# Side-chain swaps in a minibinder against a prepilin peptidase domain protein

The target was a prepilin type IV endopeptidase peptidase domain-containing protein from Actinomycetes.

Target sequence: MILEILAIAFFAKIAWYDIRTQMIKNSDLLATGLILLMLYWRNWLISFLNFTIYLMLYFISQRKLGEGDLKLSIICTLPLSSFFQLMHAVTITWLIGGVFALFKPKASFAFAPFMILGTVLAKFSIP

Starting binder: DMHIAANKAYTKLFKAMLKLAKKMLKELKKELKEAKDKEDKEDLKEQIDNKKINIAIIKFMLKLQAFAPAVHNA

Backbone model:
């Protein structure tokens, strides 16, 4: 219970800091990662698959996807326990974030909130 | 079956996004041909590059949607 509350708080902190600064702190990633590993270590394969998908996207985007977002991808889907939850999370993230990207001609924008939102929606919508 | 239905909906949405992105790219290329100012030309080239990247990402996501049913049935 306490660890779950801390995980939610750190996700909120990461999203908010990214919205304000378009940056993700390595210290927040480490703290969140440790909490998520203590809770969801069994789902490490799903997290590895998520990282692999985002690594491909990183190169397809010609590194416009930030290194912070790539690092976040290692840990953000740890709460997801199935391949189908993962596919929904990634898909929701890029549907919503992709629409924003289409209408943002040249400005960078925070992507971590879309990654976190996709994970949250997938976990609670897909049993 | 729910996953297959969701997958079909996602495919439709990404196809619509792809059509829109290609239309926007076409418009940007038109604007570049007509631009005379050096600063405007550089700005439009950056926007064109970004749109090409958006299109590449949408195409990747469409491939993921096609791959998901195959994994589901395995």
């Amino acid at each position: 219970m306490i660890l779950e509350i801390l995980a939610i708080a750190f996700f909120a902190k990461i999203a908010w800091y990214d919205i304000r600064t378009q940056m993700i702190k390595n210290s927040d990633l480490l703290a969140t990662g440790l909490i998520l590993l203590m809770l969801y270590w069994r789902n490490w394969l799903i997290s590895f698959l998520n990282f692999t998908i985002y690594l491909m996207l990183y190169f397809i985007s010609q590194r416009k996807l930030g290194e912070g977002d790539l690092k976040l991808s290692i840990i953000c889907t740890l709460p997801l326990s199935s391949f189908f939850q993962l596919m929904h999370a990634v898909t929701i993230t890029w549907l919503i974030g992709g629409v924003f990207a289409l209408f943002k001609p040249k400005a960078s924008f925070a992507f971590a909130p879309f990654m976190i939102l996709g994970t949250v929606l997938a976990k609670f919508s897909i049993p | 079956d729910m996953h297959i239905a969701a997958n079909k909906a996602y495919t439709k949405l990404f196809k619509a996004m792809l059509k829109l992105a290609k239309k926007m790219l076409k418009e940007l290329k038109k604007e570049l041909k007509e631009a005379k100012d050096k600063e405007d030309k550089e700005d439009l080239k950056e926007q064109i590059d970004n749109k090409k990247i958006n299109i590449a990402i949408i195409k990747f996501m469409l491939k993921l949607q096609a791959f998901a049913p195959a994994v589901h049935n395995a």

Every structure and every effect on binding described here was computed rather than measured.

## 1. Positions 24, 56 and 60

Swapping the binder's methionine 24 to alanine, alanine 56 to glycine and phenylalanine 60 to valine was predicted to leave it far less able to bind. Phe60 had covered target Met56, Leu57 and Ile60, whereas valine reached only Leu57, and Ala24 lost target Phe103. Reduced hydrophobic burial probably contributed, and the starting design remained the running best.

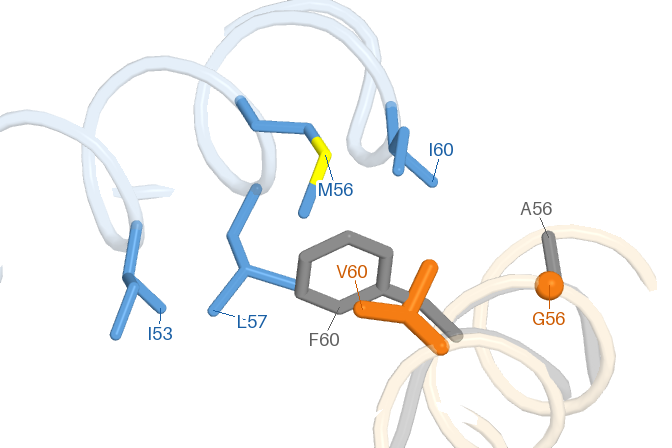
Phenylalanine 60 to valine and alanine 56 to glycine (old side chains gray, new orange), with target Ile53, Met56, Leu57 and Ile60 (blue). The close-ups each come from a single predicted structure, whose polar contacts are dashed; a bond that most other predictions lack is treated as absent in the text.

## 2. Positions 61 and 68

Our model estimated that methionine 61 to tryptophan with alanine 68 to valine boosted binding. Trp61 kept target Val90 and Trp94 and added Ile53 and Leu57. Val68 met target Phe84 and Met87, where alanine had made no lasting contact. Either swap may have helped by covering more nonpolar surface, and both were carried forward.

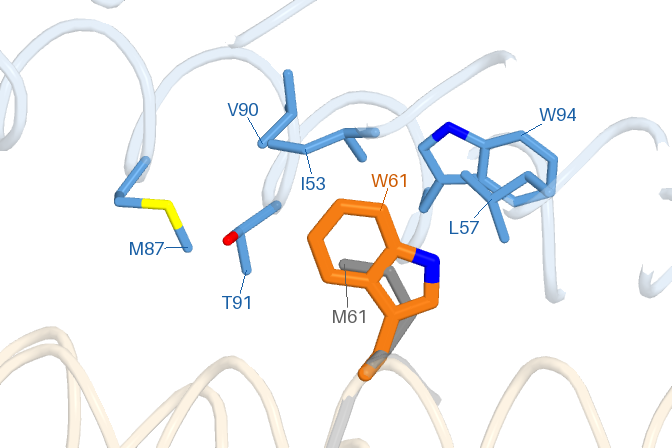
Methionine 61 to tryptophan, with target Ile53, Leu57, Val90 and Trp94.

## 3. Positions 21, 51 and 57

When alanine 21 to leucine, lysine 51 to arginine and isoleucine 57 to threonine were tried together, the running best held a large predicted advantage. Leu21 settled against target Leu102, but Arg51 lost lysine's hydrogen bond to that residue's backbone. The smaller, polar Thr57 kept target Trp94 but released target Leu57.

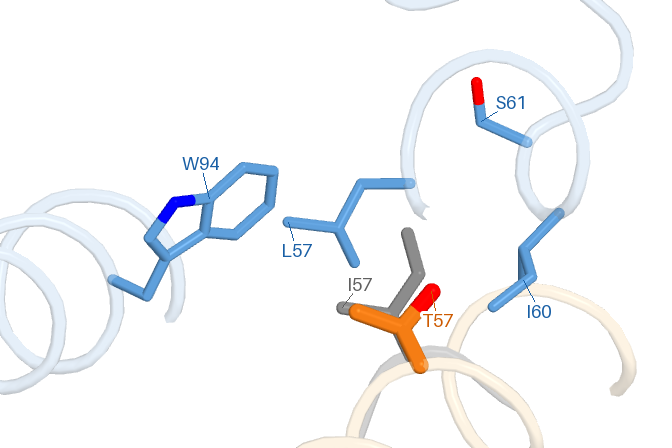
Isoleucine 57 to threonine, with target Leu57 and Trp94.

## 4. Positions 24 and 51

The variant with methionine 24 to tryptophan and lysine 51 to phenylalanine was expected to bind far less well. Phe51 lay against target Leu102 and Pro105, but its ring could not supply lysine's hydrogen bond. Trp24 only grazed target Leu102, and binder Leu20 lost its packing, perhaps through crowding.

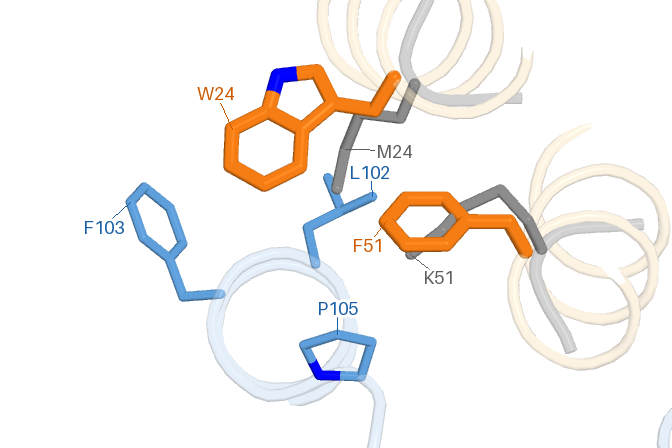
Methionine 24 to tryptophan and lysine 51 to phenylalanine, with target Leu102, Phe103 and Pro105.

## 5. Positions 3, 50 and 57

Histidine 3 to isoleucine, asparagine 50 to tyrosine and isoleucine 57 to phenylalanine sharply diminished modelled binding. Ile3 lost a hydrogen bond to target His88. Tyr50 traded bonds to target Lys64 and the Pro105 backbone for one to the Ala101 backbone. Phe57 added target Ile60 and Ser61, apparently without compensating.

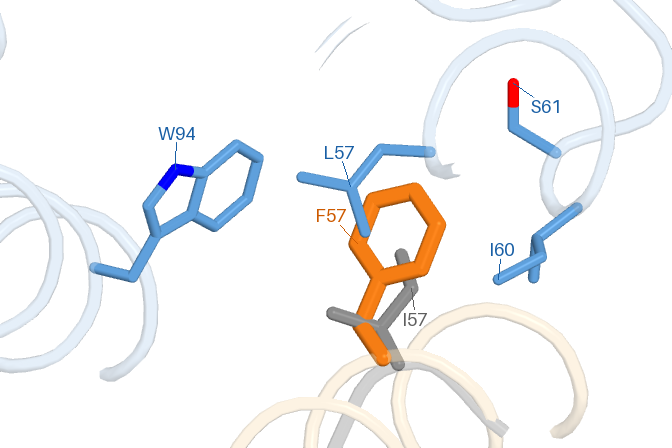
Isoleucine 57 to phenylalanine, with target Leu57, Ile60, Ser61 and Trp94.

## 6. Positions 10, 14 and 53

Against tyrosine 10 to threonine, phenylalanine 14 to isoleucine and isoleucine 53 to methionine, the prediction strongly favored the running best. The variant could not be placed reliably, so its contacts were unknown. Removing both rings that had covered target Thr91 and Leu95 was a plausible cause.

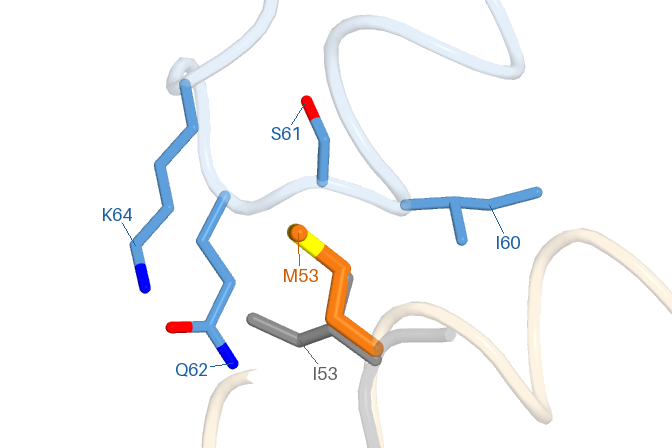
Isoleucine 53 to methionine, with target Ser61, Gln62 and Lys64.

## 7. Positions 10, 20 and 60

Tyrosine 10 to lysine, leucine 20 to phenylalanine and phenylalanine 60 to tryptophan were predicted to leave a much weaker binder. Lys10 hydrogen-bonded to target His88 and Thr91, but its charge may have been costly beside nonpolar Leu95. Phe20 lost target Leu102, Trp60 lost target Ile53, and binder Gln65 no longer bonded to target Thr91.

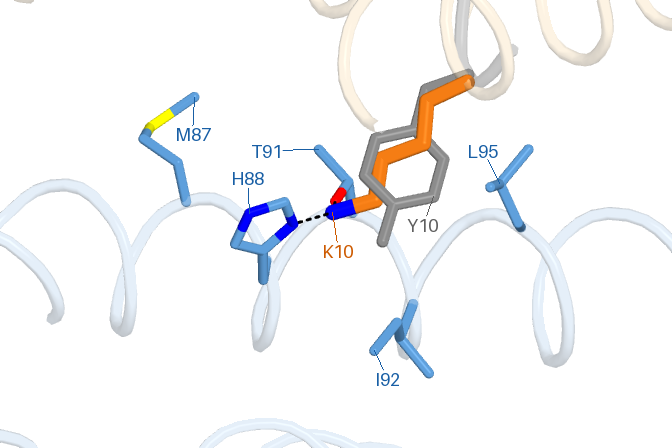
Tyrosine 10 to lysine, with target His88, Thr91 and Leu95.

## 8. Positions 14, 50 and 56

Our model estimated that phenylalanine 14 to valine, asparagine 50 to aspartate and alanine 56 to tyrosine greatly reduced binding. Asp50 formed a salt bridge with target Lys64, while Tyr56 stayed peripheral. Val14 lost target Thr91 and Trp94 and scarcely reached Leu95, which likely outweighed the new charge pair.

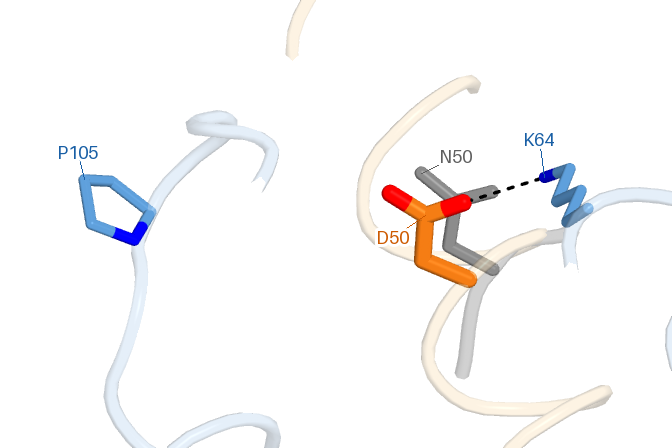
Asparagine 50 to aspartate, with target Lys64 and Pro105.

## 9. Positions 10, 60 and 64

Tyrosine 10 to isoleucine, phenylalanine 60 to tyrosine and leucine 64 to tyrosine left the running best far ahead in predicted binding. No dependable arrangement of the complex emerged. Isoleucine could not have kept Tyr10's hydrogen bond to target His88, and the new hydroxyls may have suited the nonpolar patch around target Ile53 poorly.

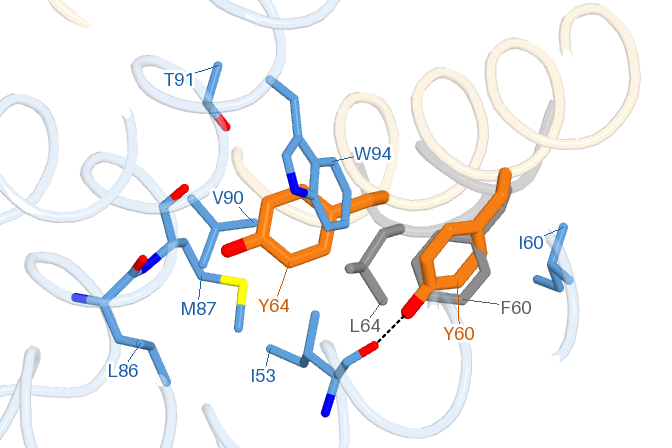
Phenylalanine 60 and leucine 64 to tyrosine, with target Ile53, Ile60 and Met87.

## 10. Positions 43 and 68

With aspartate 43 to asparagine and valine 68 to lysine, the design was expected to be less able to bind. Neutral Asn43 reduced a salt bridge with target Lys106 to a hydrogen bond. Lys68 kept target Met87 but lost Phe84, bringing a charge to a hydrophobic site.

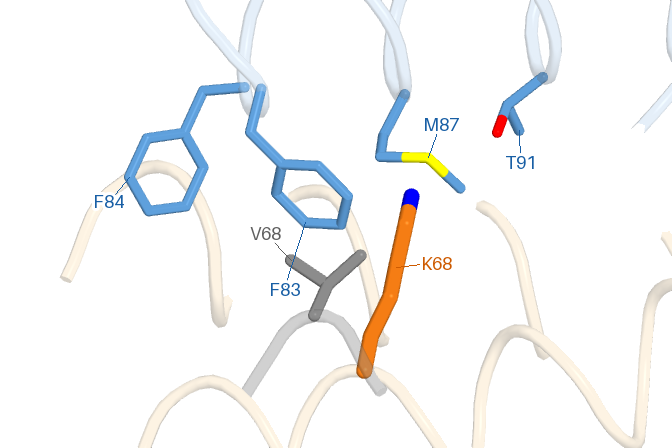
Valine 68 to lysine, with target Phe83, Phe84 and Met87.

## 11. Positions 57, 60 and 68

Isoleucine 57 to valine, phenylalanine 60 to tryptophan and valine 68 to alanine diminished computed binding. Trp60 retained phenylalanine's partners, so the shortened side chains were likelier causes: Val57 lost target Leu57, and Ala68 lost target Phe84 and Met87.

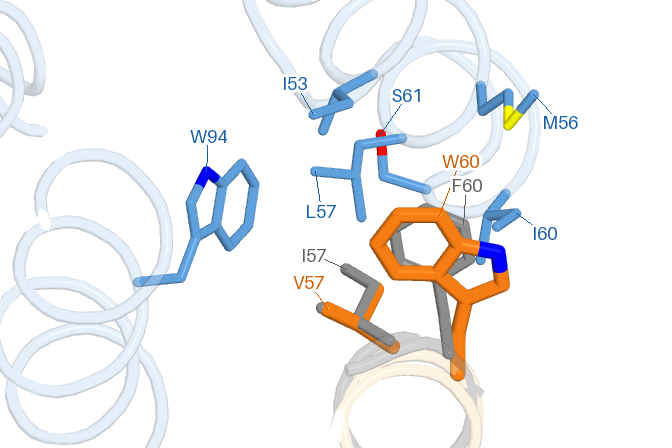
Phenylalanine 60 to tryptophan and isoleucine 57 to valine, with target Met56, Leu57, Ile60 and Trp94.

## 12. Positions 17, 24 and 53

Compared with methionine 17 to serine, methionine 24 to tryptophan and isoleucine 53 to valine, the running best had the predicted advantage. Ser17 gave up packing against target Gly98 and Val99, and Val53 lost target Gln62 and Lys64. Trp24 gained target Phe103, but binder Leu20 again lost its contacts.

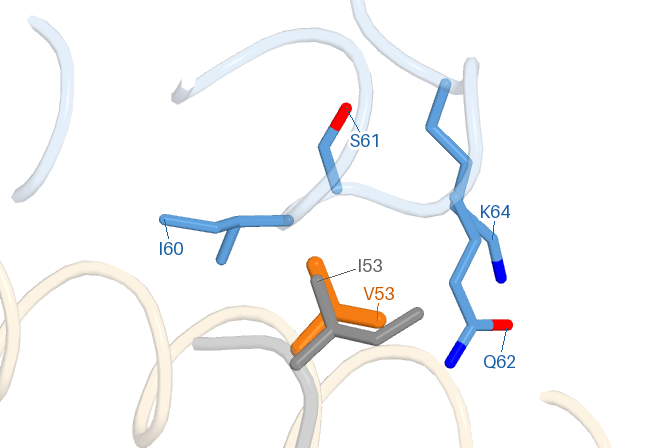
Isoleucine 53 to valine, with target Ser61, Gln62 and Lys64.

## 13. Positions 2, 13 and 61

Methionine 2 to phenylalanine, leucine 13 to glycine and tryptophan 61 to phenylalanine were predicted to leave the design better able to bind. Position 2 shifted from target Ile126 to His88, and binder Tyr10 gained target Ile92. Phe61 held target Leu57, Val90 and Trp94 but lost Ile53, while Gly13 largely released target Leu95. These mixed changes did not clearly explain the gain. All three swaps entered the running best.

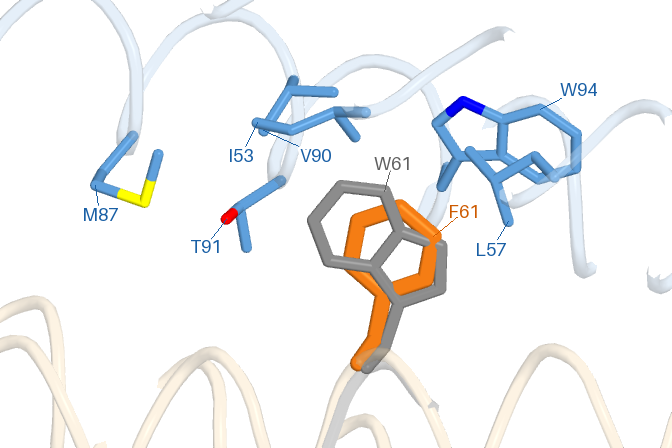
Tryptophan 61 to phenylalanine, with target Ile53, Leu57, Val90 and Trp94.

## 14. Positions 27, 54 and 69

Our model estimated that glutamate 27 to aspartate, asparagine 54 to glutamine and proline 69 to alanine strengthened binding. The longer Gln54 kept target Leu102 and added a hydrogen bond to the Ala101 backbone. Neither Asp27 nor Ala69 steadily touched the target, but removing proline may have regularized the second helix, where Phe67 and Val68 gained target Phe83. All three swaps were kept.

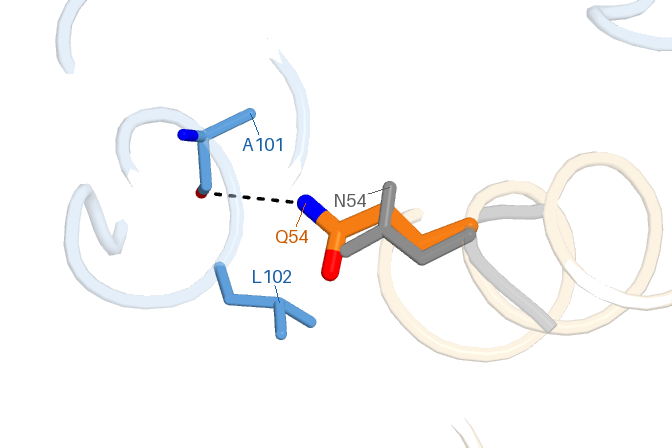
Asparagine 54 to glutamine, with target Ala101 and Leu102.

## 15. Positions 46, 61 and 65

Glutamate 46 to asparagine, phenylalanine 61 to leucine and glutamine 65 to methionine ceded the predicted advantage to the running best. Leu61 retained only target Trp94, and Met65 replaced a hydrogen bond to target Thr91 with simple packing. Either loss could have mattered; position 46 remained outside the interface.

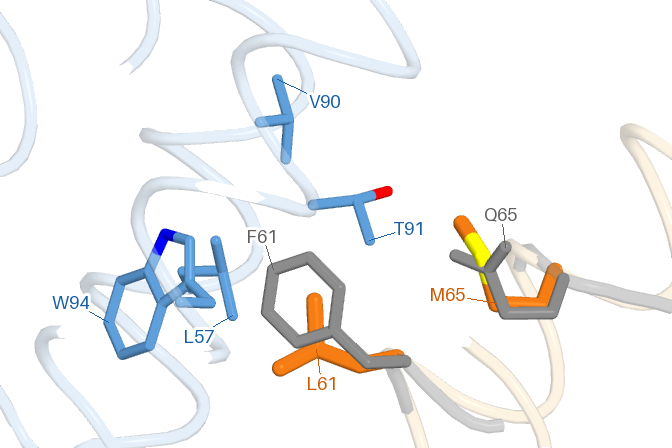
Phenylalanine 61 to leucine and glutamine 65 to methionine, with target Leu57, Val90, Thr91 and Trp94.

## 16. Positions 46 and 72

The variant with glutamate 46 to lysine and histidine 72 to phenylalanine was expected to be far less able to bind. Phe72 rested on target Phe84 as histidine had, and position 46 still had no steady partner. The contacts did not explain the drop.

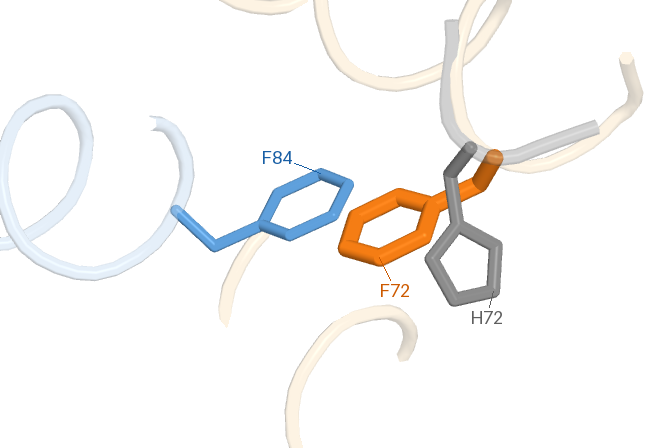
Histidine 72 to phenylalanine, with target Phe84.

## 17. Positions 2, 14 and 47

Phenylalanine 2 to leucine, phenylalanine 14 to leucine and glutamine 47 to phenylalanine greatly diminished modelled binding. Leu2 touched target Ile126, as Phe2 did in the running best, and Phe47 leaned on target Pro105. Leu14 kept target Leu95 but lost Thr91 and Trp94, again suggesting that this site needed a ring.

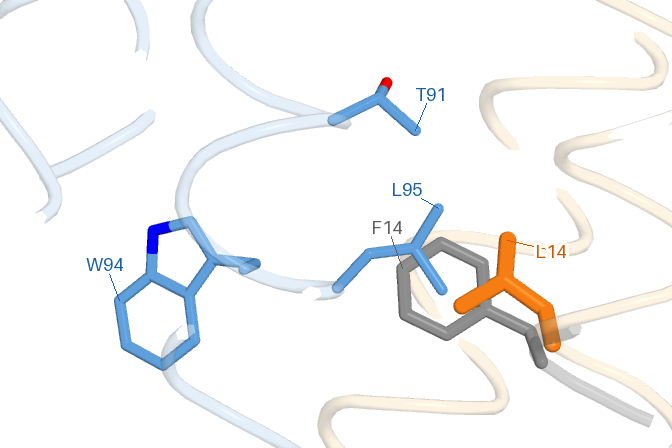
Phenylalanine 14 to leucine, with target Thr91, Trp94 and Leu95.

## 18. Positions 2, 20 and 24

Phenylalanine 2 to isoleucine, leucine 20 to methionine and methionine 24 to glutamine roughly tied with the running best in predicted binding and were not kept. Ile2 only brushed target Ile126, and Met20 preserved contact with target Phe103. Gln24 gained a hydrogen bond to the target Leu102 backbone, but binder Lys51 and Gln54 lost their bonds, perhaps cancelling the benefit.

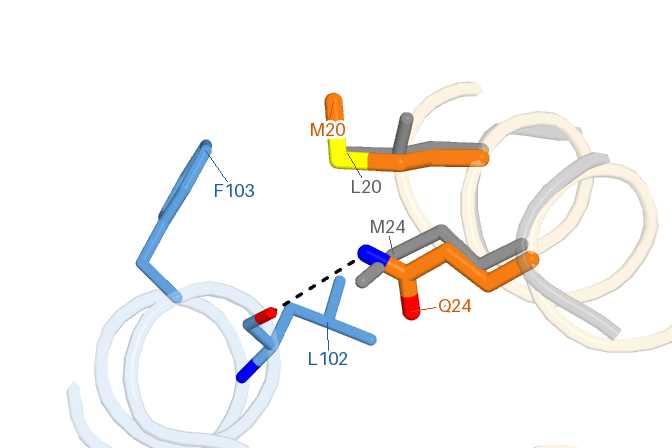
Leucine 20 to methionine and methionine 24 to glutamine, with target Leu102 and Phe103.

## 19. Positions 57, 61 and 68

Isoleucine 57 to leucine, phenylalanine 61 to valine and valine 68 to isoleucine were predicted to leave a far weaker binder. Binder Leu57 traded target Trp94 for Ile60 and Ser61, Val61 hardly reached target Trp94, and Ile68 kept only target Met87. Hydrophobicity without matching shape seemed insufficient.

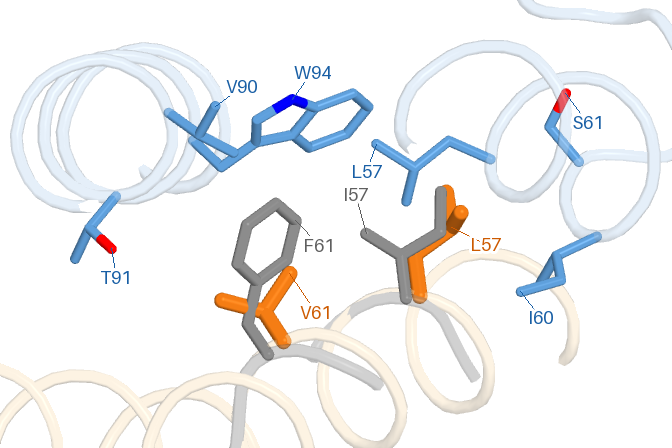
Isoleucine 57 to leucine and phenylalanine 61 to valine, with target Leu57, Val90 and Trp94.

## What the target wants from a binder

Variant 14 was the overall best, with far better predicted binding than the start. It carried Phe2, Gly13, Asp27, Gln54, Phe61, Val68 and Ala69.

Final binder: DFHIAANKAYTKGFKAMLKLAKKMLKDLKKELKEAKDKEDKEDLKEQIDNKKIQIAIIKFFLKLQAFVAAVHNA

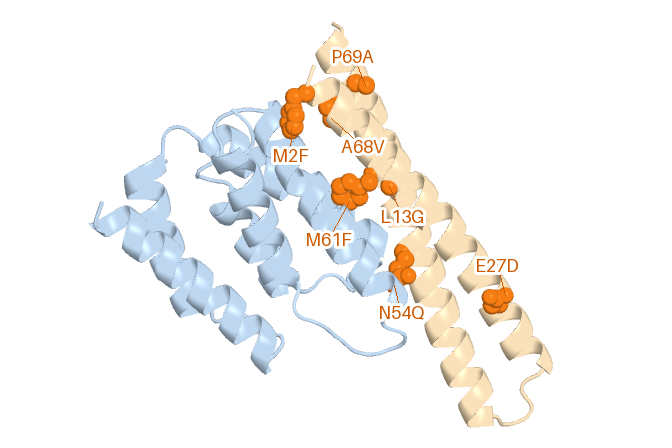
The final complex, with the target pale blue, the binder pale orange and side chains that differ from the start as orange spheres.

Because swaps always came in groups, each positional preference remained an inference. The predictions favored a hydrophobic center on the binder: Phe14, Ile57 and an aromatic residue at 61 around target Trp94, with Phe60 over target Met56, Leu57 and Ile60. On the flanks, Val68 covered target Phe83, Phe84 and Met87, Met17 covered target Gly98 and Val99, and binder Ile53 lay against target Ser61, Gln62 and Lys64.

The favored design also made hydrogen bonds from His3 and Tyr10 to target His88, Gln65 to target Thr91, Asn50 to target Lys64, and Lys51 and Gln54 to the target backbone. Asp43 formed a salt bridge with target Lys106.

The predictions disfavored variants that removed rings at binder positions 10, 14, 60 or 61, reshaped Ile57, put lysine at 10 or 68, or put tryptophan at 24. An added contact generally did not rescue a variant that gave up established packing or hydrogen bonds.